A phenylalanine on one of the β-strands of the aldehyde-activating protein from Pseudomonadota marked the site studied here. It lay among other hydrophobic side chains, with charged residues around them. The binder was a helical miniprotein of 65 residues.

Target sequence: MATSETHLQGQCQCGNIRYQLSGEPLTLYVCHCLHCQKQSSSAFGMSLWINRDEIEFLSGELKIWTTRGDSGAKKICAFCDNCGSRIYHTSDNDQERLSLKAGTLNDTSWLRPIAHIWTKRAQPWFPIDQDLYRCYDDEPDDDELLRLWRDSHRSE

Starting binder sequence: MYHKLYRYAKKNLDSSPKEINRLFWKFVFEMVSQDKEYTEDELYELFDDFLEKEVPNFKGKYKLQ

Predicted structure:
Amino acid sequence: MATSETHLQGQCQCGNIRYQLSGEPLTLYVCHCLHCQKQSSSAFGMSLWINRDEIEFLSGELKIWTTRGDSGAKKICAFCDNCGSRIYHTSDNDQERLSLKAGTLNDTSWLRPIAHIWTKRAQPWFPIDQDLYRCYDDEPDDDELLRLWRDSHRSE
Amino acid sequence: MYHKLYRYAKKNLDSSPKEINRLFWKFVFEMVSQDKEYTEDELYELFDDFLEKEVPNFKGKYKLQ
Repeated sequence: MATSETHLQGQCQCGNIRYQLSGEPLTLYVCHCLHCQKQSSSAFGMSLWINRDEIEFLSGELKIWTTRGDSGAKKICAFCDNCGSRIYHTSDNDQERLSLKAGTLNDTSWLRPIAHIWTKRAQPWFPIDQDLYRCYDDEPDDDELLRLWRDSHRSE
Repeated sequence: MYHKLYRYAKKNLDSSPKEINRLFWKFVFEMVSQDKEYTEDELYELFDDFLEKEVPNFKGKYKLQ
């Protein structure tokens, strides 16, 4: 069946924010950069890329925080206005893609990152098996992350 | 509050889900580029104006209250 009757759904910690994805993910990776450590309040962040036109916002109020990335592009970071859960970030020149915080999905059991990026900022206690995961000291090209996902998740 | 506008558009437009998403994100980035904070009422009014410009035959719903 080419289209699932079930869409990927997610929510914030308190449940006020609910969203639904209508398409397939574009890539999934772990980022160890200092910004992602702060965003997650943890050792790393986990980013799921999706097309911006394939997310539906079902309920709740997201607050946005804006900042500028290294390129100078305006970046929107969205979070639940009640519990603070980060849901996504996206940029105004981001090729119509959105970086979803993968841990907000209701079912996280299928999540398999294809890469670890910014590993030069990885916390030393966290071993990364370089035989299992492609690792990048800093940030690779977007096309590389997209290609790794496509190769890893060819049509079954 | 921007994400309430998504649901407003979905309720008030006959457009496809993909077109609604396109309009929503175009508006969001247009507003964010202003480097200005808006009240909820201001955003709804601006969004109605935006949709009246972008969508043939759309008539703003928010200002009619």

All structures and binding outcomes described here came from computational prediction, and none was measured experimentally.

In the starting complex, the binder's first helix lay along the target stretch from E56 to I64, which included that phenylalanine, F57. The second helix ran from target D53 across Y88 and T90 towards I76 and K74. Each design was made from, and compared with, the best one so far, called the reference.

## Design 1: H3V

Binder H3, in the first helix, packed against target F57, L62, I64 and Y88 and formed a hydrogen bond with Y88. Replacing it with valine was predicted to impair binding severely. The mutant could not be placed on the target with confidence, so its contacts were unknown. Valine is shorter and cannot hydrogen bond through its side chain, and either difference may have mattered.

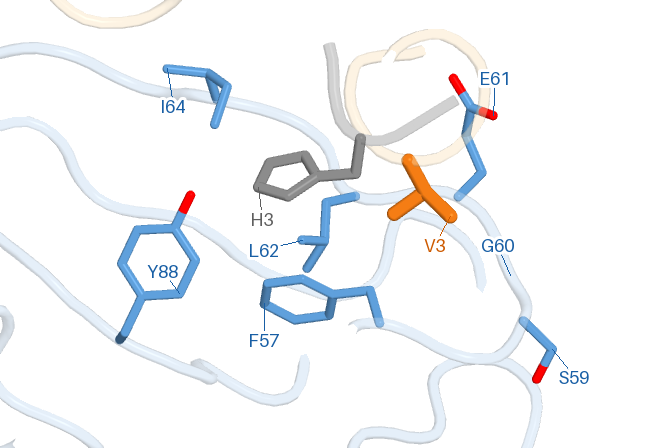
H3V near target F57, L62, I64 and Y88, with the old side chain in gray, the new one in orange and target residues in blue. Here and below, any dashes link polar atoms that lie close in one sampled model; a bond that most other predictions lack is treated as absent in the text.

## Design 2: H3Y

The same histidine, with its packing and its bond to target Y88, was next exchanged for tyrosine. The predicted result was a large impairment of binding, again with no reliable binding mode. Tyrosine is aromatic and can hydrogen bond, but it is larger and holds its polar group farther out. Together with valine, it suggested a pocket suited to histidine's particular size and bonding geometry.

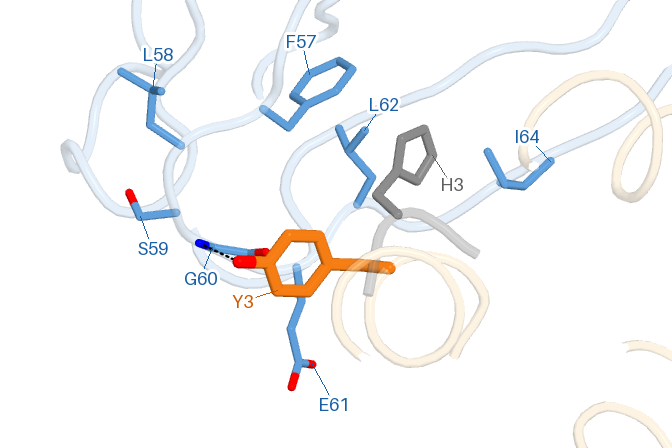
H3Y near target F57, L62 and I64.

## Design 3: N21R

N21R altered a second-helix residue that rested against target D53 and hydrogen bonded to the backbone of D53 and I55. It was predicted to impair binding, and the arrangement of the complex became uncertain. Although arginine might seem a good partner for the acidic D53, a short amide probably fitted this close approach to the backbone better than a longer side chain.

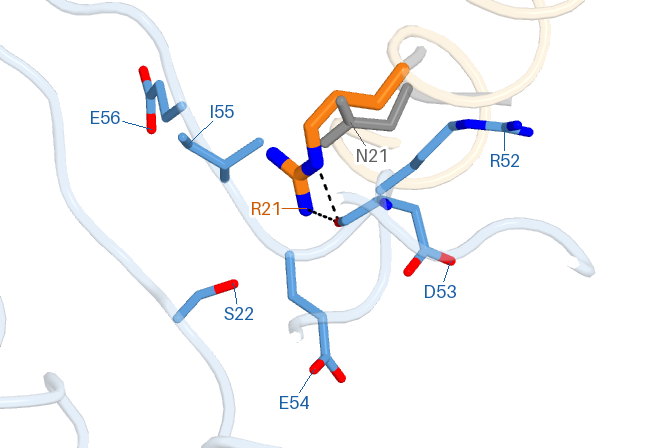
N21R beside target D53, E54 and I55.

## Design 4: D35E

Binder D35, in the loop after the second helix, formed salt bridges with target R68 and K74. Lengthening it to glutamate left predicted binding essentially unchanged. E35 kept both bridges, presumably because these flexible basic side chains could accommodate an extra methylene group. The starting design remained the reference.

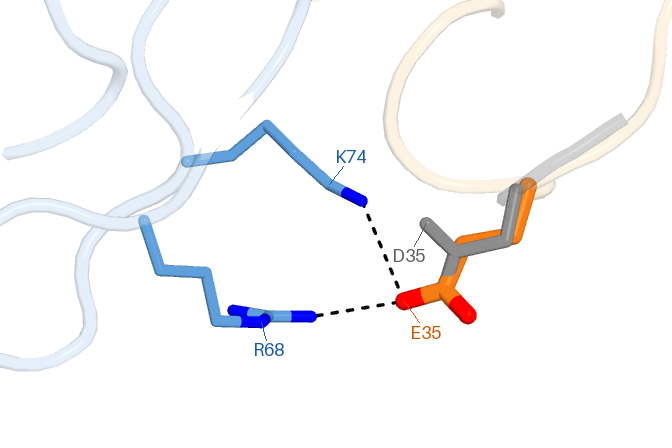
D35E with target R68 and K74.

## Design 5: Y6Q

Y6 of the first helix, which packed against target E56 and F57, was mutated to glutamine. This was predicted to improve binding, and the design became the reference. Q6 hydrogen bonded to the backbone of target I55 and F57. Binder R7 also gained a bond to the F57 backbone, while binder F24 lost its packing against that residue. The strand's exposed backbone groups seemed better served by an amide than by an aromatic ring lying over them.

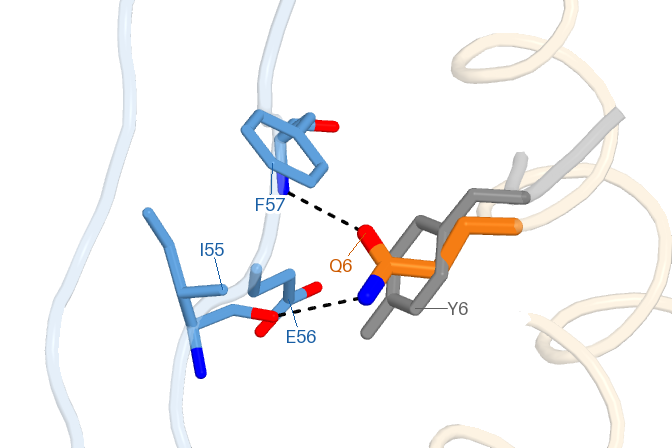
Y6Q beside target I55, E56 and F57.

## Design 6: Q6R and R7E

This design mutated Q6, bonded to the backbone of target I55 and F57, together with R7, which bonded to the backbone of F57 and G60 and packed against L58 and S59. The pair was predicted to impair binding greatly, and no dependable complex emerged. Arginine lacks glutamine's acceptor oxygen, and glutamate cannot donate hydrogen bonds to backbone carbonyls. Either mutation could have broken the pairing with the strand.

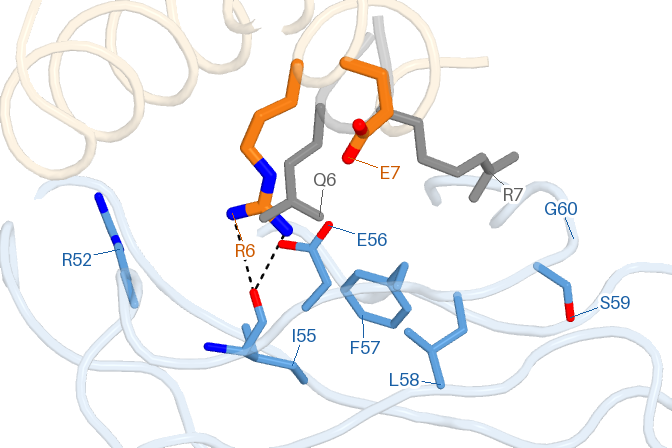
Q6R and R7E along target I55 to G60.

## Design 7: H3Y and K4T

H3Y, in the pocket formed by target F57, L62, I64 and Y88, was combined with K4T, which replaced a lysine that packed against target E61 and formed a salt bridge with it. Binding was predicted to be strongly impaired, and the binder's position was unresolved. H3Y alone had done much the same to the starting design, so little could be learned about threonine.

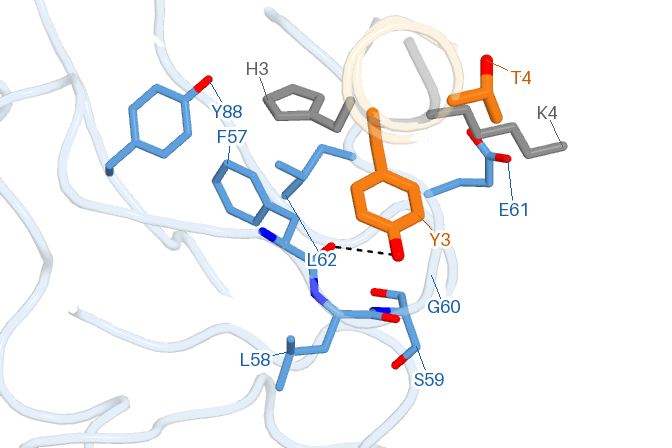
H3Y and K4T near target F57, E61, L62 and Y88.

## Design 8: N21Q and F29Y

Both mutations lay in the second helix. In the reference, N21 touched target D53 and bonded to its backbone, while F29 packed against target R52, I76, T90, S91 and D92. A large impairment of binding was predicted, without a trustworthy placement of the binder. A longer amide may have overshot the backbone, or the added hydroxyl may have crowded the ring's site, but the effects could not be separated.

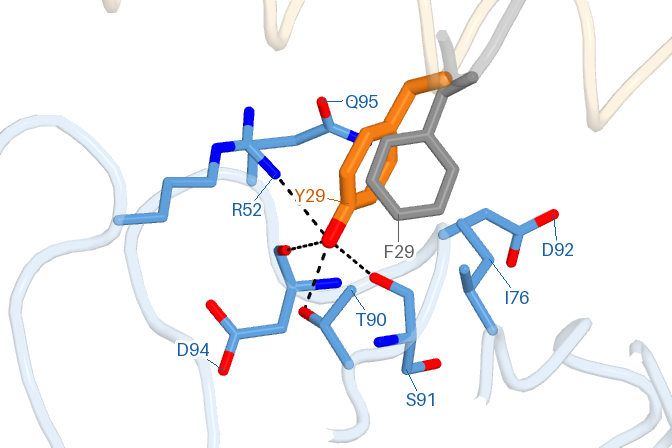
F29Y near target R52, I76, T90, S91 and D92.

## Design 9: K4N

K4N removed the binder lysine that lay against target E61 and paired with its charge. Predicted binding was about the same, and the reference was retained. N4 formed a hydrogen bond with E61, suggesting that a neutral polar contact could stand in for the salt bridge.

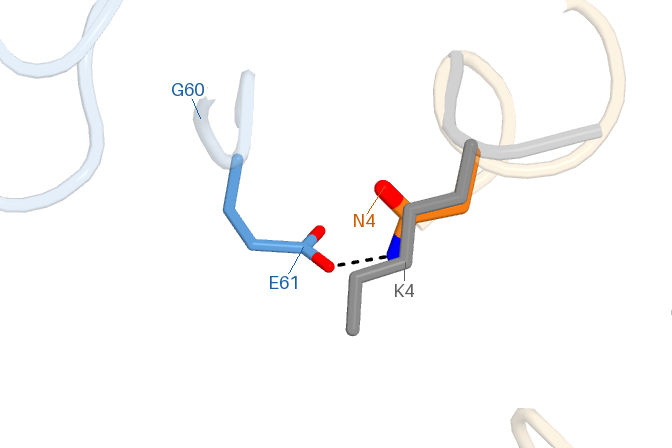
K4N beside target G60 and E61.

## Design 10: F29N and E40H

F29N replaced the ring that lay against target R52, I76 and T90 to D92, while E40H changed a third-helix residue with no persistent target contact. Together they were predicted to impair binding. N29 hydrogen bonded to target R52 and Q95 but lost the packing, and H40 stayed clear of the target. Elsewhere, binder M1 and K4 gained contacts with target E61, and binder F24 with F57. Lost nonpolar surface at position 29 was the likeliest cause, although E40H was not tested alone.

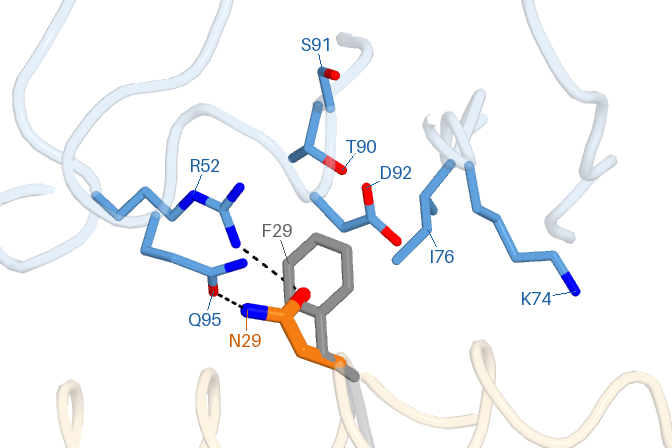
F29N near target R52, I76, T90 and Q95.

## Design 11: F29M and E40R

The same positions, the well-packed F29 and the noncontacting E40, next received methionine and arginine. Binding was predicted to change little, so neither mutation was kept. M29 packed against target R52, I76 and D92, R40 made no lasting contact, and the backbone of binder V32 gained a hydrogen bond to target K74. Methionine apparently supplied enough of the nonpolar bulk that asparagine had lacked.

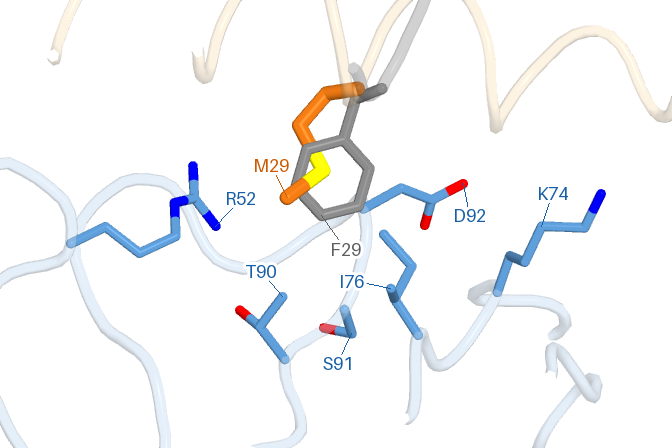
F29M near target R52, I76 and D92.

## Design 12: R7M

Binder R7, which bonded to the backbone of target F57 and G60 and lay against L58 and S59, was mutated to methionine. The substitution was predicted to impair binding. M7 retained only the packing against L58. Like the glutamate tried earlier, methionine has no side-chain hydrogen bond donor, which pointed to the backbone bonds as arginine's main contribution.

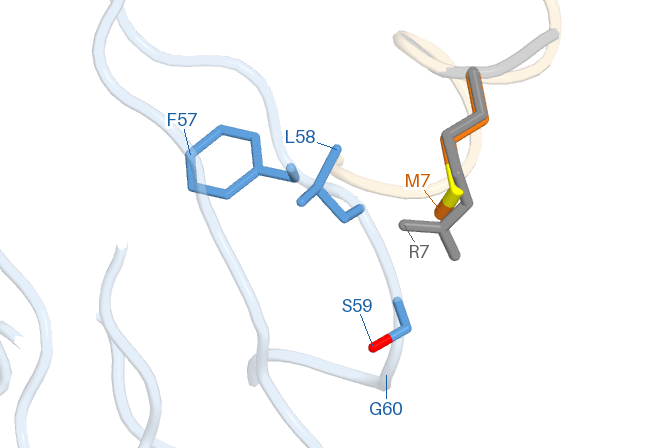
R7M beside target F57, L58, S59 and G60.

## Design 13: P17L

P17, near the start of the binder's second helix, had no consistent contact with the target. Leucine at this position was predicted to improve binding, and this design became the reference. L17 packed against target E56, although binder K18 lost a salt bridge with target E54. Leucine probably extended the interface by reaching the aliphatic part of the glutamate side chain.

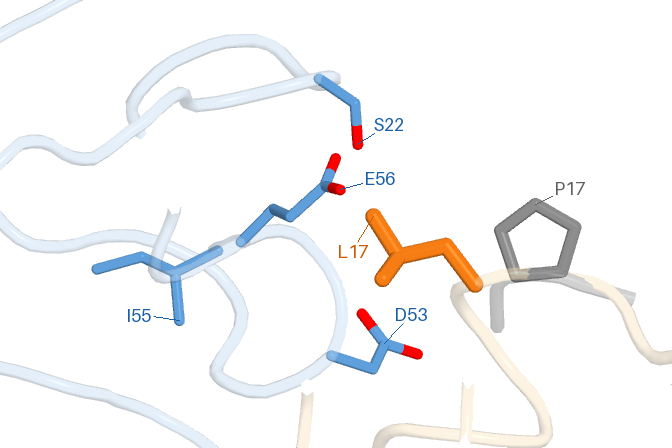
P17L near target D53, I55 and E56.

## Design 14: D14N and F24W

D14, in the loop between the first two helices, made no sustained target contact, and F24, in the second helix, only grazed target F57. Mutating them to asparagine and tryptophan was predicted to improve binding, and both were carried forward. W24 packed against F57, whereas N14 remained out of contact. Binder K18 exchanged its packing on target D53 for salt bridges with D53 and E54, and binder W25 lost its packing on F57. The larger ring plausibly closed a gap, but removing a negative charge near an acidic surface may also have helped.

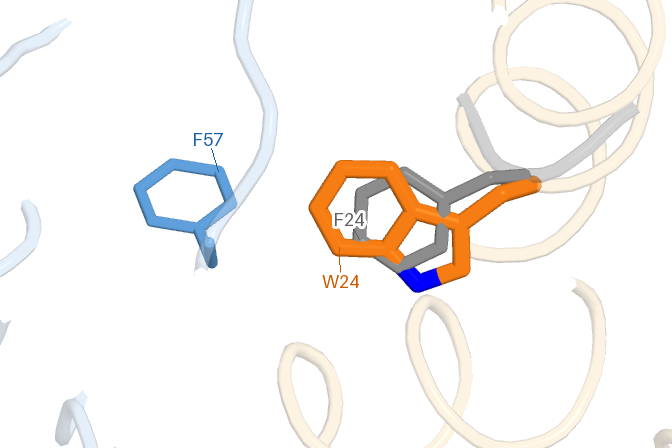
F24W with target F57.

## Design 15: S15K and V28L

S15K changed a loop residue that did not engage the target, and V28L enlarged a second-helix residue that just brushed target I76. No appreciable change in binding was predicted, and the reference stood. L28 packed against target I64 and I76, K15 found no stable partner, and the backbone of binder V32 bonded to target K74. Binder K18 reverted from a salt bridge to packing with target D53, and binder D35 lost its bridge to target R68. These gains and losses may have cancelled.

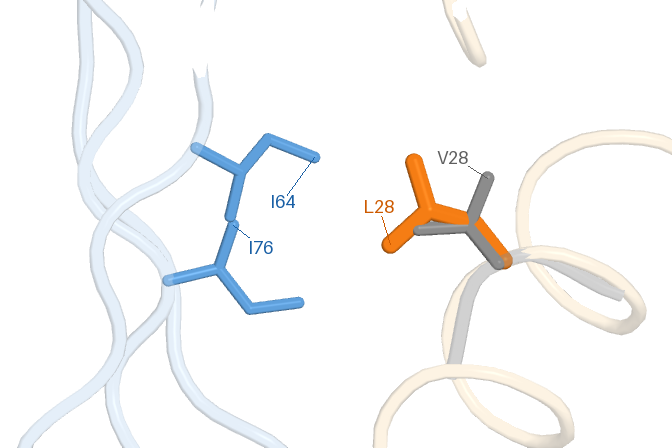
V28L with target I64 and I76.

## Design 16: E30K

E30K reversed the charge of a second-helix residue that had no regular contact with the target. It was predicted neither to improve nor to impair binding noticeably, and it was not kept. K30 likewise made no steady contact, which probably explained the tolerance.

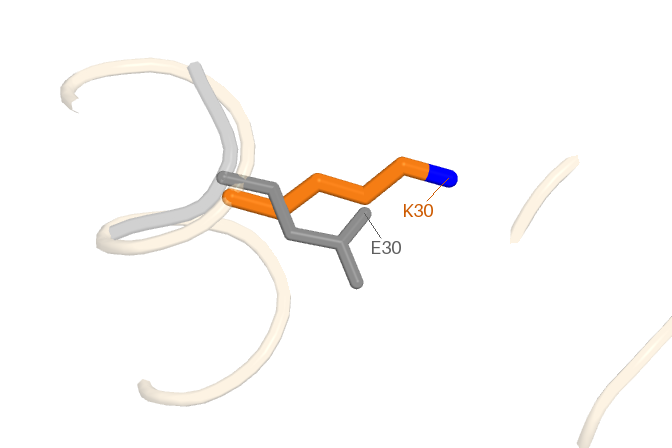
E30K, with no target residue close enough to be drawn.

## The final design and its site

Design 14 was the best overall, carrying Y6Q, D14N, P17L and F24W. It was predicted to bind far better than the starting design, through a confidently modelled interface.

Final binder sequence: MYHKLQRYAKKNLNSSLKEINRLWWKFVFEMVSQDKEYTEDELYELFDDFLEKEVPNFKGKYKLQ

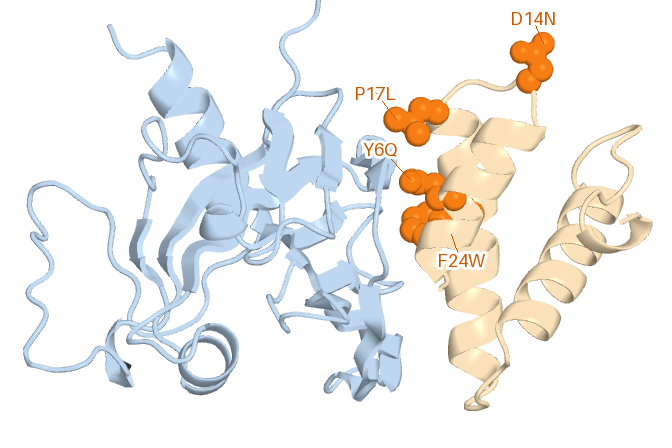
The final complex, with the target in pale blue, the binder in pale orange and side chains that differ from the start as orange spheres.

The predictions favored a binder that satisfied the target's backbone from D53 to G60 with hydrogen bonds, using glutamine at position 6, arginine at 7 and asparagine at 21. They also favored histidine at 3, in the pocket beside target Y88. Around this core they favored nonpolar packing: leucine at 17 against target E56, tryptophan at 24 against F57 (tested only with D14N), and phenylalanine or methionine at 29 against R52 and I76. Binder W25 and V32 added further packing but were never varied. Peripheral contacts were more permissive, with lysine or asparagine at 4 serving target E61, and either acidic residue at 35 serving R68 and K74.

The predictions argued against valine or tyrosine at 3, arginine at 21 and loss of the donor at 7. Less certainly, because other mutations accompanied them, they also disfavored a longer amide at 21, arginine at 6, and asparagine or tyrosine at 29.